# Fitting a nanobody to a bacterial DUF4186 domain-containing protein

This site on a bacterial DUF4186 domain-containing protein poses a mixed chemical problem. Its helices present nonpolar side chains beside acidic groups and exposed backbone, so a binder must cover greasy surface while leaving polar atoms with partners or access to water.

Target sequence: MNTFDPLFARLSRSPFRSRFRLGTKERQYCWDKGAEVIDQHAADFVAKRLAPAAPVNDGKQTPMRGHPVFIAQHATATCCRGCLAKWHNIAQGQPLSDEQQQYVVAVIHHWLVLQMNTP

Starting nanobody: QVQLQESGGGLVQPGGSLRLSCAASGFTFSLYWMSWVRQAPGEGREWVSSIDAIEGRTYYADSVKGRFTIARDNVKNTLYLLMDSLKSDDTAVYYCARNDPFRGNKVISWGQGTQVTVSS

Here is the predicted structure of the unmutated complex.
Amino acid sequence: MNTFDPLFARLSRSPFRSRFRLGTKERQYCWDKGAEVIDQHAADFVAKRLAPAAPVNDGKQTPMRGHPVFIAQHATATCCRGCLAKWHNIAQGQPLSDEQQQYVVAVIHHWLVLQMNTP
Amino acid sequence: QVQLQESGGGLVQPGGSLRLSCAASGFTFSLYWMSWVRQAPGEGREWVSSIDAIEGRTYYADSVKGRFTIARDNVKNTLYLLMDSLKSDDTAVYYCARNDPFRGNKVISWGQGTQVTVSS
């Protein structure tokens, strides 16, 4: 059973969220680095940019392109604290706990796995 | 610090059954595809079975379909291989393996292996 099924069903119904895809360059980057390295990058981005109670430039910190993790964050609504509140029931105003950070990384990882295993 | 530790191997007669276990630590077990791979004496490693992380879908080599069952317990961080109707051809060292889901099932971690011997 996949605990992310309800979330991903909801994301699929969003015109904005459902349009994100990994392109050839991003897929190659994920292939070259492997899941362990990409997950480490995701954890670092989440810890530095999302986890603080009042992140600097919240809502504007996740680029729309470049690193595959950034694309995944926009696709999964893990790109800012407002998105985390709306889509993931993670309240604003408090730092993300270690468990919340691990949850966000797991959501990012799941989306990337789906992308890397789509023909 | 990634560790995969197999157990449950042994000597069994043809037609018998065994259950292999693989205790995993040092990584987030539930996020990774996991596999069993075996190596008979004097031969290369042969993929046996895999289970994905997303749907828990299972995959089997033709040589073991209908006889072997792969399973995982994400609470106990344990991978299993249930082997029924064992044949002498199944004699091998069985390895637990962690696959990279971004690299086409490339194995990125191996266990030490557990010996299965089917004595005729």

All structures and binding changes here are computed by a model that evaluates predicted interfaces, and none is measured. Numbering is sequential along each chain, without an antibody scheme.

At the start, the binder's CDR1 loop places Leu31 against target Ala106 and His109, and CDR2 sets Ile54 against target His110, Val113 and Leu114. In CDR3, Arg98 forms a salt bridge with target Glu36, Phe102 lies between the target helices, and Arg103 hydrogen-bonds to the backbone of target Trp31, Asp32 and Lys33. This nanobody is the first running best.

## The helical face and the neighbouring pocket

Problem: What do Leu31Phe in CDR1 and Glu55Leu in CDR2 do to the starting nanobody?

Solution: They are predicted to improve binding, and the design becomes the running best. Phe31 keeps leucine's contacts, including a backbone hydrogen bond to target His109, and also reaches target Asp39 and Val105. Binder Tyr32 loses its hydrogen bond to Asp39. Position 55 makes no lasting contact before or after, so the broader ring is the likelier contributor, though the edits are not separated.

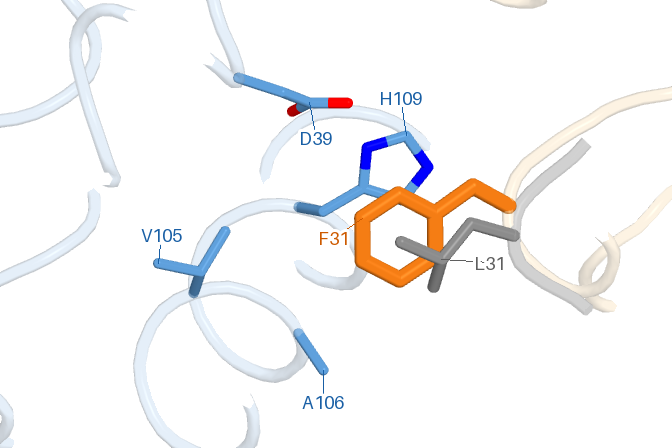
Leu31Phe beside target Asp39, Val105, Ala106 and His109, with the old side chain gray, the new one orange and target residues blue. Only one of the repeated predictions is pictured each time, with dashes for its possible hydrogen bonds; only those that persist from model to model count as bonds in the text.

Problem: How does the running best respond to Phe102Tyr and Ile108His, both in CDR3?

Solution: This pair is expected to hurt and is dropped. Tyr102 meets the same largely nonpolar pocket as phenylalanine, including target Ile38, Leu112 and Met116, where its hydroxyl may be costly to bury. Binder Arg103 loses its bonds to target Asp32 and Lys33, while position 108 stays off the interface.

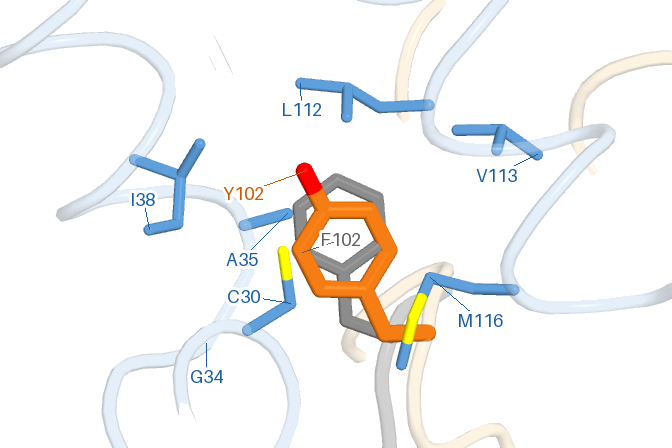
Phe102Tyr among target Cys30, Ile38, Leu112, Val113 and Met116.

Problem: What follows from the amide side chains of Phe31Asn, Arg103Gln and Ile108Asn?

Solution: They are predicted to impair binding greatly, so none is kept. Asn31 hydrogen-bonds to the backbone of target Ala106 but gives up Asp39 and Val105. The shorter, neutral Gln103 still bonds to target Trp31 but no longer to Asp32 or Lys33, and binder Ile54 loses target Asn2 and His110. Any of these losses could matter; Asn108 has no stable partner.

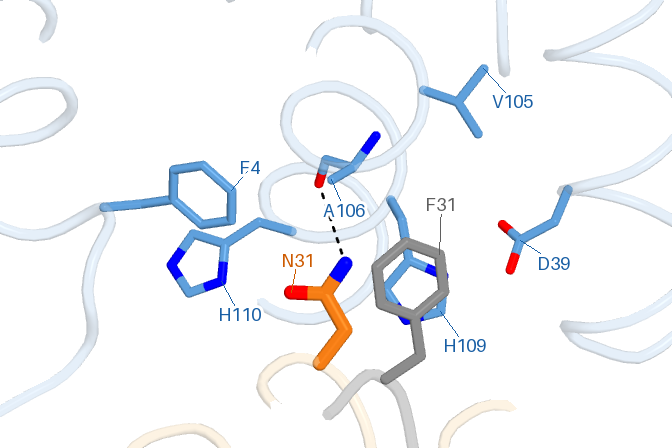
Phe31Asn near target Asp39, Val105, Ala106 and His109.

Problem: Ile54Val and Phe102Leu each shrink a nonpolar side chain. What is the effect?

Solution: The edits are expected to help, and both join the running best. Val54 retains its backbone bond to target Asn2 and its contacts with His110 and Val113, and it now meets target Leu114, as does binder Leu55. Leu102 releases target Cys30 and Gly34 but holds the nonpolar core of the pocket. A closer fit of CDR2 may explain the gain.

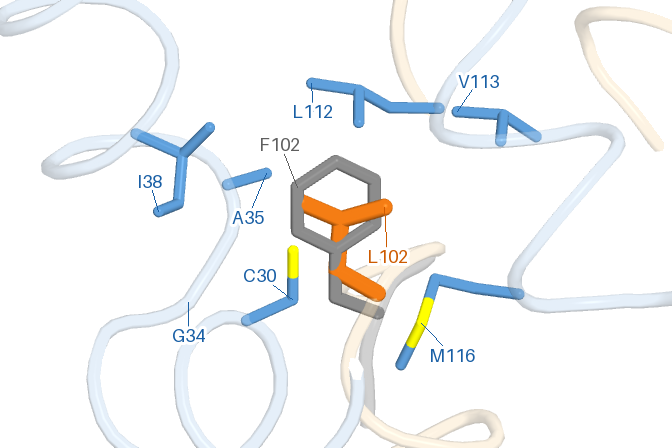
Phe102Leu among target Cys30, Gly34, Ile38, Leu112 and Met116.

## The helix ends facing CDR3

Problem: How does a design with Tyr32Phe, Arg103Gln and Gly104Asn compare?

Solution: The combination is predicted to impair binding and is set aside. Phe32 rests on target Ala35 as tyrosine does, and position 104 still only grazes target Trp31. Gln103 again loses the bonds to target Asp32 and Lys33, suggesting that arginine's reach and spread of donors suit these backbone carbonyls. Binder Pro101 also leaves Ala35.

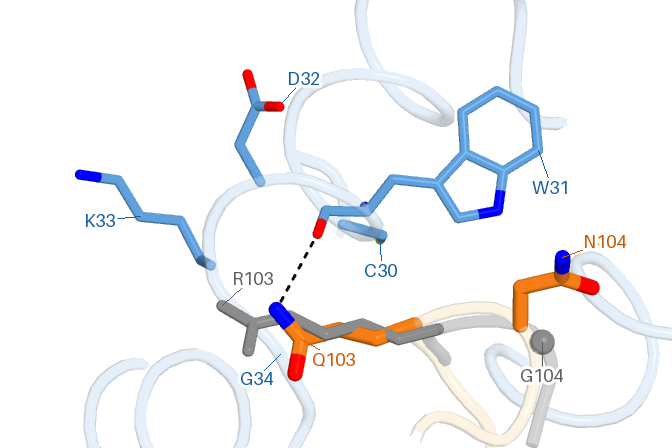
Arg103Gln and Gly104Asn beside target Cys30 through Gly34.

Problem: What happens when Asp100Leu and Pro101Leu are made together in CDR3?

Solution: They are expected to hurt badly, and the running best stands. In that design, binder Asp100 hydrogen-bonds to the backbone of target Ala35, while Pro101 touches target Ala35 and Val113 and bonds through its backbone to Asn117. The edited nanobody cannot be placed reliably, so its contacts are unknown. Losing both a hydrogen-bond acceptor and proline's rigidity may unsettle the loop.

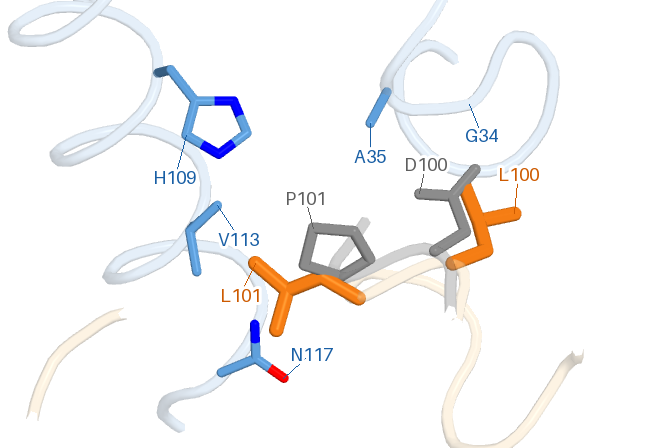
Asp100Leu and Pro101Leu laid onto the earlier design's pose, near target Gly34, Ala35, Val113 and Asn117.

Problem: Where do Ala53Gly in CDR2 and Ile108Leu in CDR3 leave the design?

Solution: Predicted binding is about the same, and neither edit is adopted here. Glycine gives up only a faint brush with target Asn2, and neither side chain at 108 engages the target steadily, so little changes at the interface.

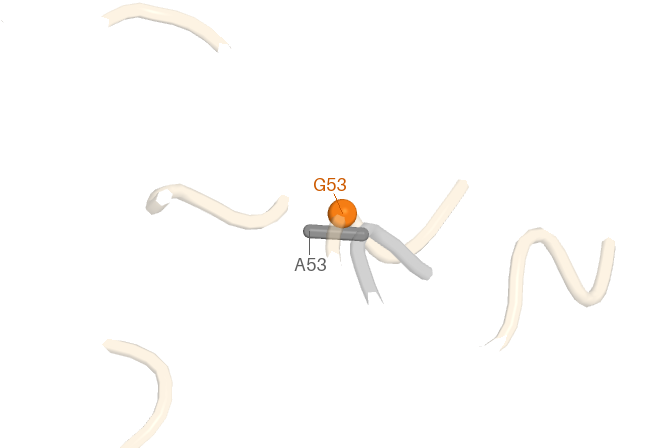
Ala53Gly, with no target residue close enough to draw.

## The nonpolar surface across the helices

Problem: What is the combined effect of Phe31Asn, Asp100Tyr and Leu102Trp?

Solution: These edits are predicted to impair binding severely and are discarded. No dependable pose emerges. The design removes the ring that covers target Val105 and the carboxylate that bonds to target Ala35, and the new bulk may crowd CDR3, but the blame cannot be divided.

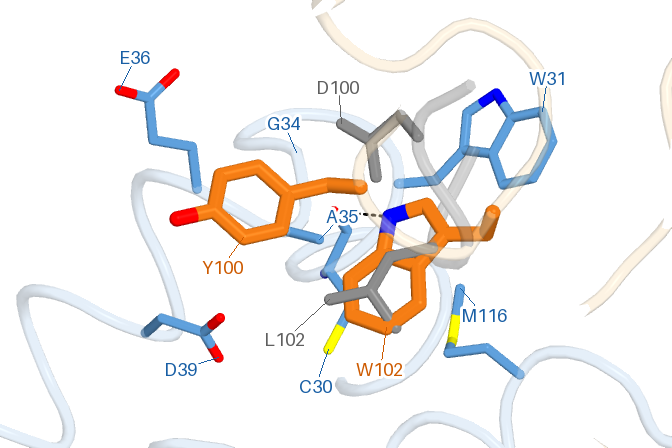
Leu102Trp and Asp100Tyr near target Trp31, Gly34, Ala35, Glu36 and Met116.

Problem: How does Phe31Asn fare when paired with Val54Ile?

Solution: The pair is expected to hurt greatly and is not kept. Asn31 holds target His109 but loses Asp39, Val105 and Ala106. With isoleucine back at 54, neither that residue nor binder Leu55 touches target Leu114. Isoleucine is tolerated in an earlier running best, so the missing ring is probably the larger cost.

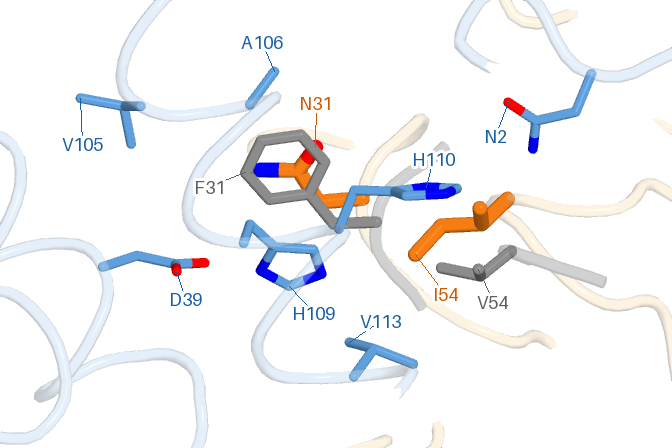
Val54Ile and Phe31Asn with target Asn2, Asp39, Val105, His109 and Val113.

Problem: What do Leu55Ile in CDR2 and Leu102Trp in CDR3 bring?

Solution: They are predicted to impair binding sharply, so both leucines stay. Trp102 reaches more of the target, adding Cys30, Trp31 and Gly34, with a hydrogen bond to the Cys30 backbone. However, binder Asp100 loses its packing against target Gly34 and Ala35, binder Tyr32 leaves Ala35, and Ile55 misses target Leu114. The large indole seems to gain contacts at its neighbours' expense.

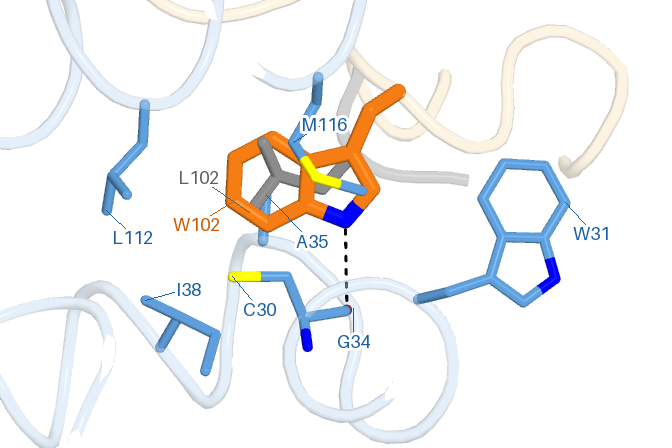
Leu102Trp among target Cys30, Trp31, Gly34, Ala35 and Met116.

Problem: Phe31His, Leu102Phe and Gly104Pro alter CDR1 and CDR3 together. With what result?

Solution: The set is expected to hurt a great deal and is rejected. The nanobody shifts, with His31 leaving target Asp39, Val105 and Ala106 for Phe4 and a hydrogen bond to His110. Binder Val54 loses target Asn2 and His110. Phe102 regains target Cys30 and Gly34, and Pro104 leans on target Trp31, but these additions apparently cannot compensate.

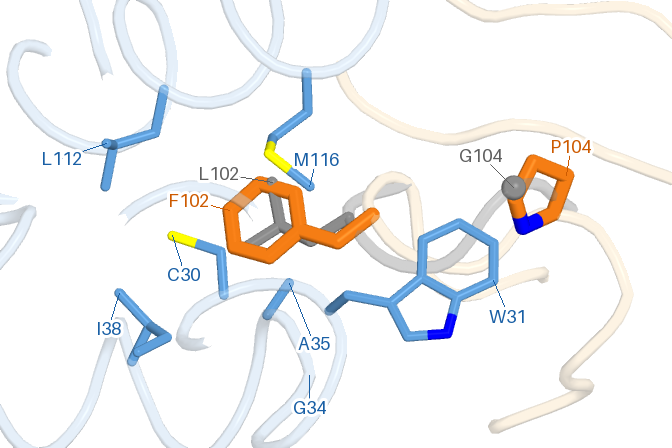
Leu102Phe and Gly104Pro near target Cys30, Trp31, Gly34 and Leu112.

## The rim and the core it surrounds

Problem: How do Trp33Asp, Gly104Ala and Ile108Leu affect the nanobody?

Solution: Together they are predicted to improve binding, giving a new running best. Asp33 drops tryptophan's marginal contact with target Asn117, Ala104 only skims target Trp31, and Leu108 has no steady partner. Nearby, binder Tyr32 moves from target Ala35 to Glu36, and binder Leu55 from target Leu114 to Asn117. These contacts do not clearly explain the gain, which may involve loop shape.

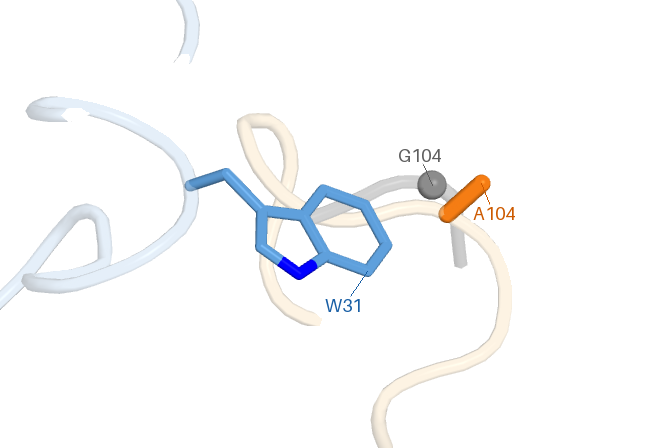
Gly104Ala beside target Trp31.

Problem: What comes of Tyr32Lys in CDR1 with Val54Asn in CDR2?

Solution: This pair is expected to hurt severely and is left behind. Lysine might seem a match for target Glu36, which Tyr32 touches, but there is no trustworthy pose to support a salt bridge. Asparagine puts an amide where valine meets target Val113 and Leu114, a plausible mismatch with that greasy surface.

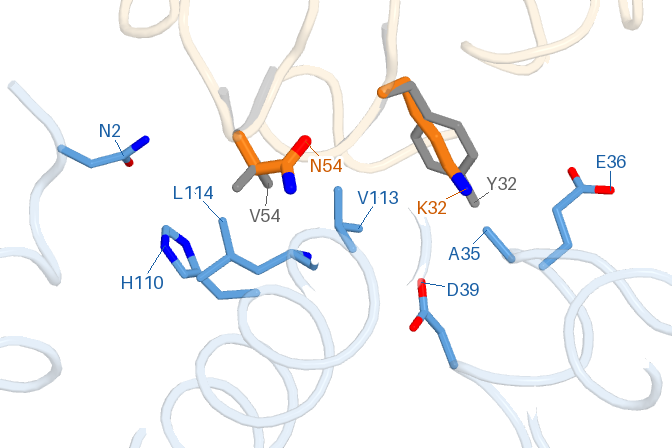
Val54Asn and Tyr32Lys laid onto the earlier design's pose, near target Asn2, Glu36, Val113 and Leu114.

Problem: How does a design carrying Phe31His, Pro101Thr and Leu102Ile perform?

Solution: Its edits are predicted to impair binding greatly, and none carries forward. Its position on the target is uncertain, so only the old contacts offer clues. Phe31 covers target Val105 and Ala106, Pro101 meets target Val113, and Leu102 fills the pocket. Added polarity, a looser loop or isoleucine's branching near the backbone could each disturb that fit.

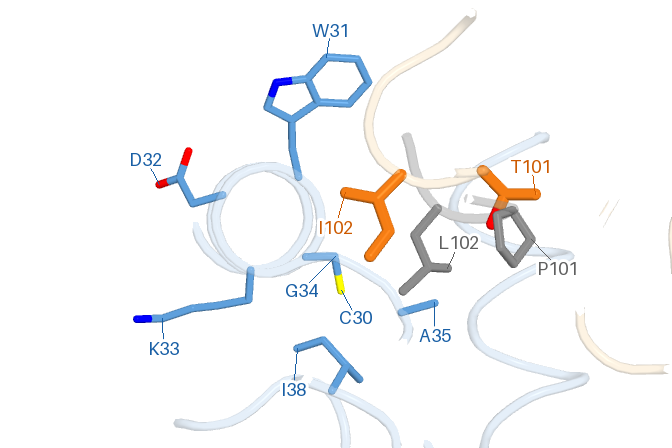
Leu102Ile and Pro101Thr laid onto the earlier design's pose, near target Cys30 through Ala35 and Ile38.

Problem: What is the result of Leu102Phe with Ala104Arg?

Solution: Binding is expected to stay essentially level, so the running best is retained. Phe102 adds target Cys30 and Gly34 to leucine's contacts, and Arg104 hardly reaches target Trp31. The pocket appears to accept either leucine or phenylalanine, which hints that Ile54Val matters more in its earlier pairing with Phe102Leu.

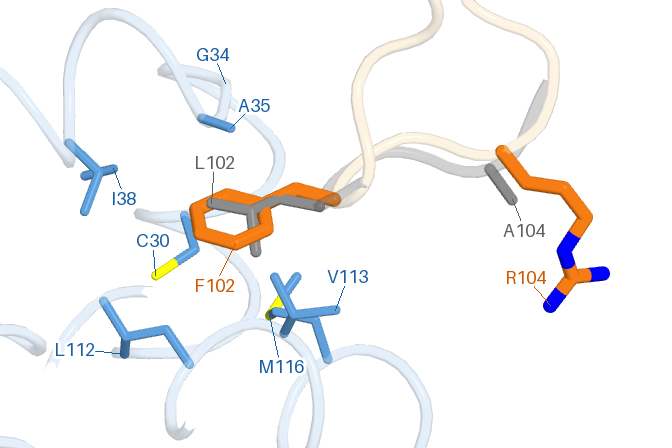
Leu102Phe and Ala104Arg with target Cys30, Gly34, Ile38, Leu112 and Met116.

Problem: What do Phe31Thr, Asn99Glu and Ala104Pro do together?

Solution: They are expected to hurt heavily and are not adopted. Thr31 keeps target His109 but loses Asp39, Val105 and Ala106, again pointing to the value of a large nonpolar side chain. Pro104 settles against target Trp31, while binder Pro101 loses its backbone bond to target Asn117. Glu99 makes no lasting contact, though an indirect effect is possible.

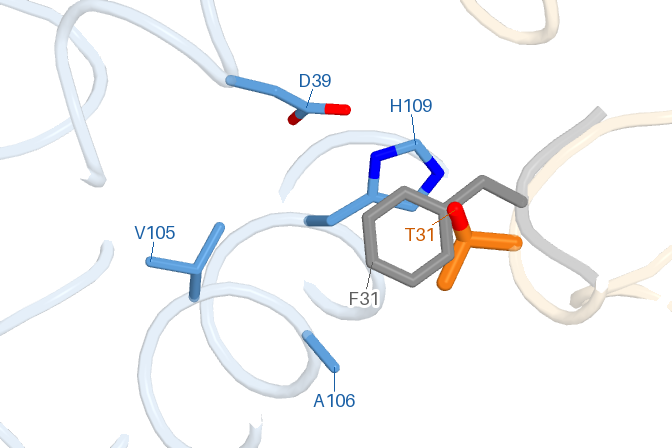
Phe31Thr beside target Asp39, Val105, Ala106 and His109.

## The whole interface

The best design overall carries Leu31Phe, Trp33Asp, Ile54Val, Glu55Leu, Phe102Leu, Gly104Ala and Ile108Leu. It is predicted to bind far better than the starting nanobody, with a confidently modelled interface.

Final sequence: QVQLQESGGGLVQPGGSLRLSCAASGFTFSFYDMSWVRQAPGEGREWVSSIDAVLGRTYYADSVKGRFTIARDNVKNTLYLLMDSLKSDDTAVYYCARNDPLRANKVLSWGQGTQVTVSS

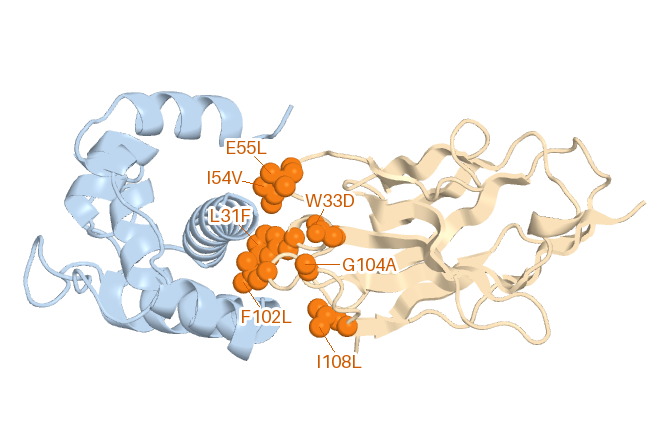
The final complex, with the target pale blue, the binder pale orange and side chains that differ from the start as orange spheres.

The predictions favor a nonpolar anchor in each binder loop. Phenylalanine suits position 31, over target Val105, Ala106 and His109. Compact valine suits 54, against target His110, Val113 and Leu114. Leucine or phenylalanine suits 102, in the pocket lined by target Ile38, Leu112 and Met116.

Around these anchors, they favor keeping binder Asp100 and Pro101 at target Ala35, and Arg103 by target Trp31 and Gly34. Binder Arg98 retains its salt bridge to target Glu36, although no edit tests it. Binder positions 53 and 108 appear more forgiving.

Designs with smaller polar residues at 31, asparagine at 54, tyrosine or tryptophan at 102, glutamine at 103, proline at 104, or replacements at 100 and 101 are all predicted to bind less well. Since these edits come in groups, each warning is an inference. Overall, the predictions favor side chains that cover the target's nonpolar patches without displacing their neighbours.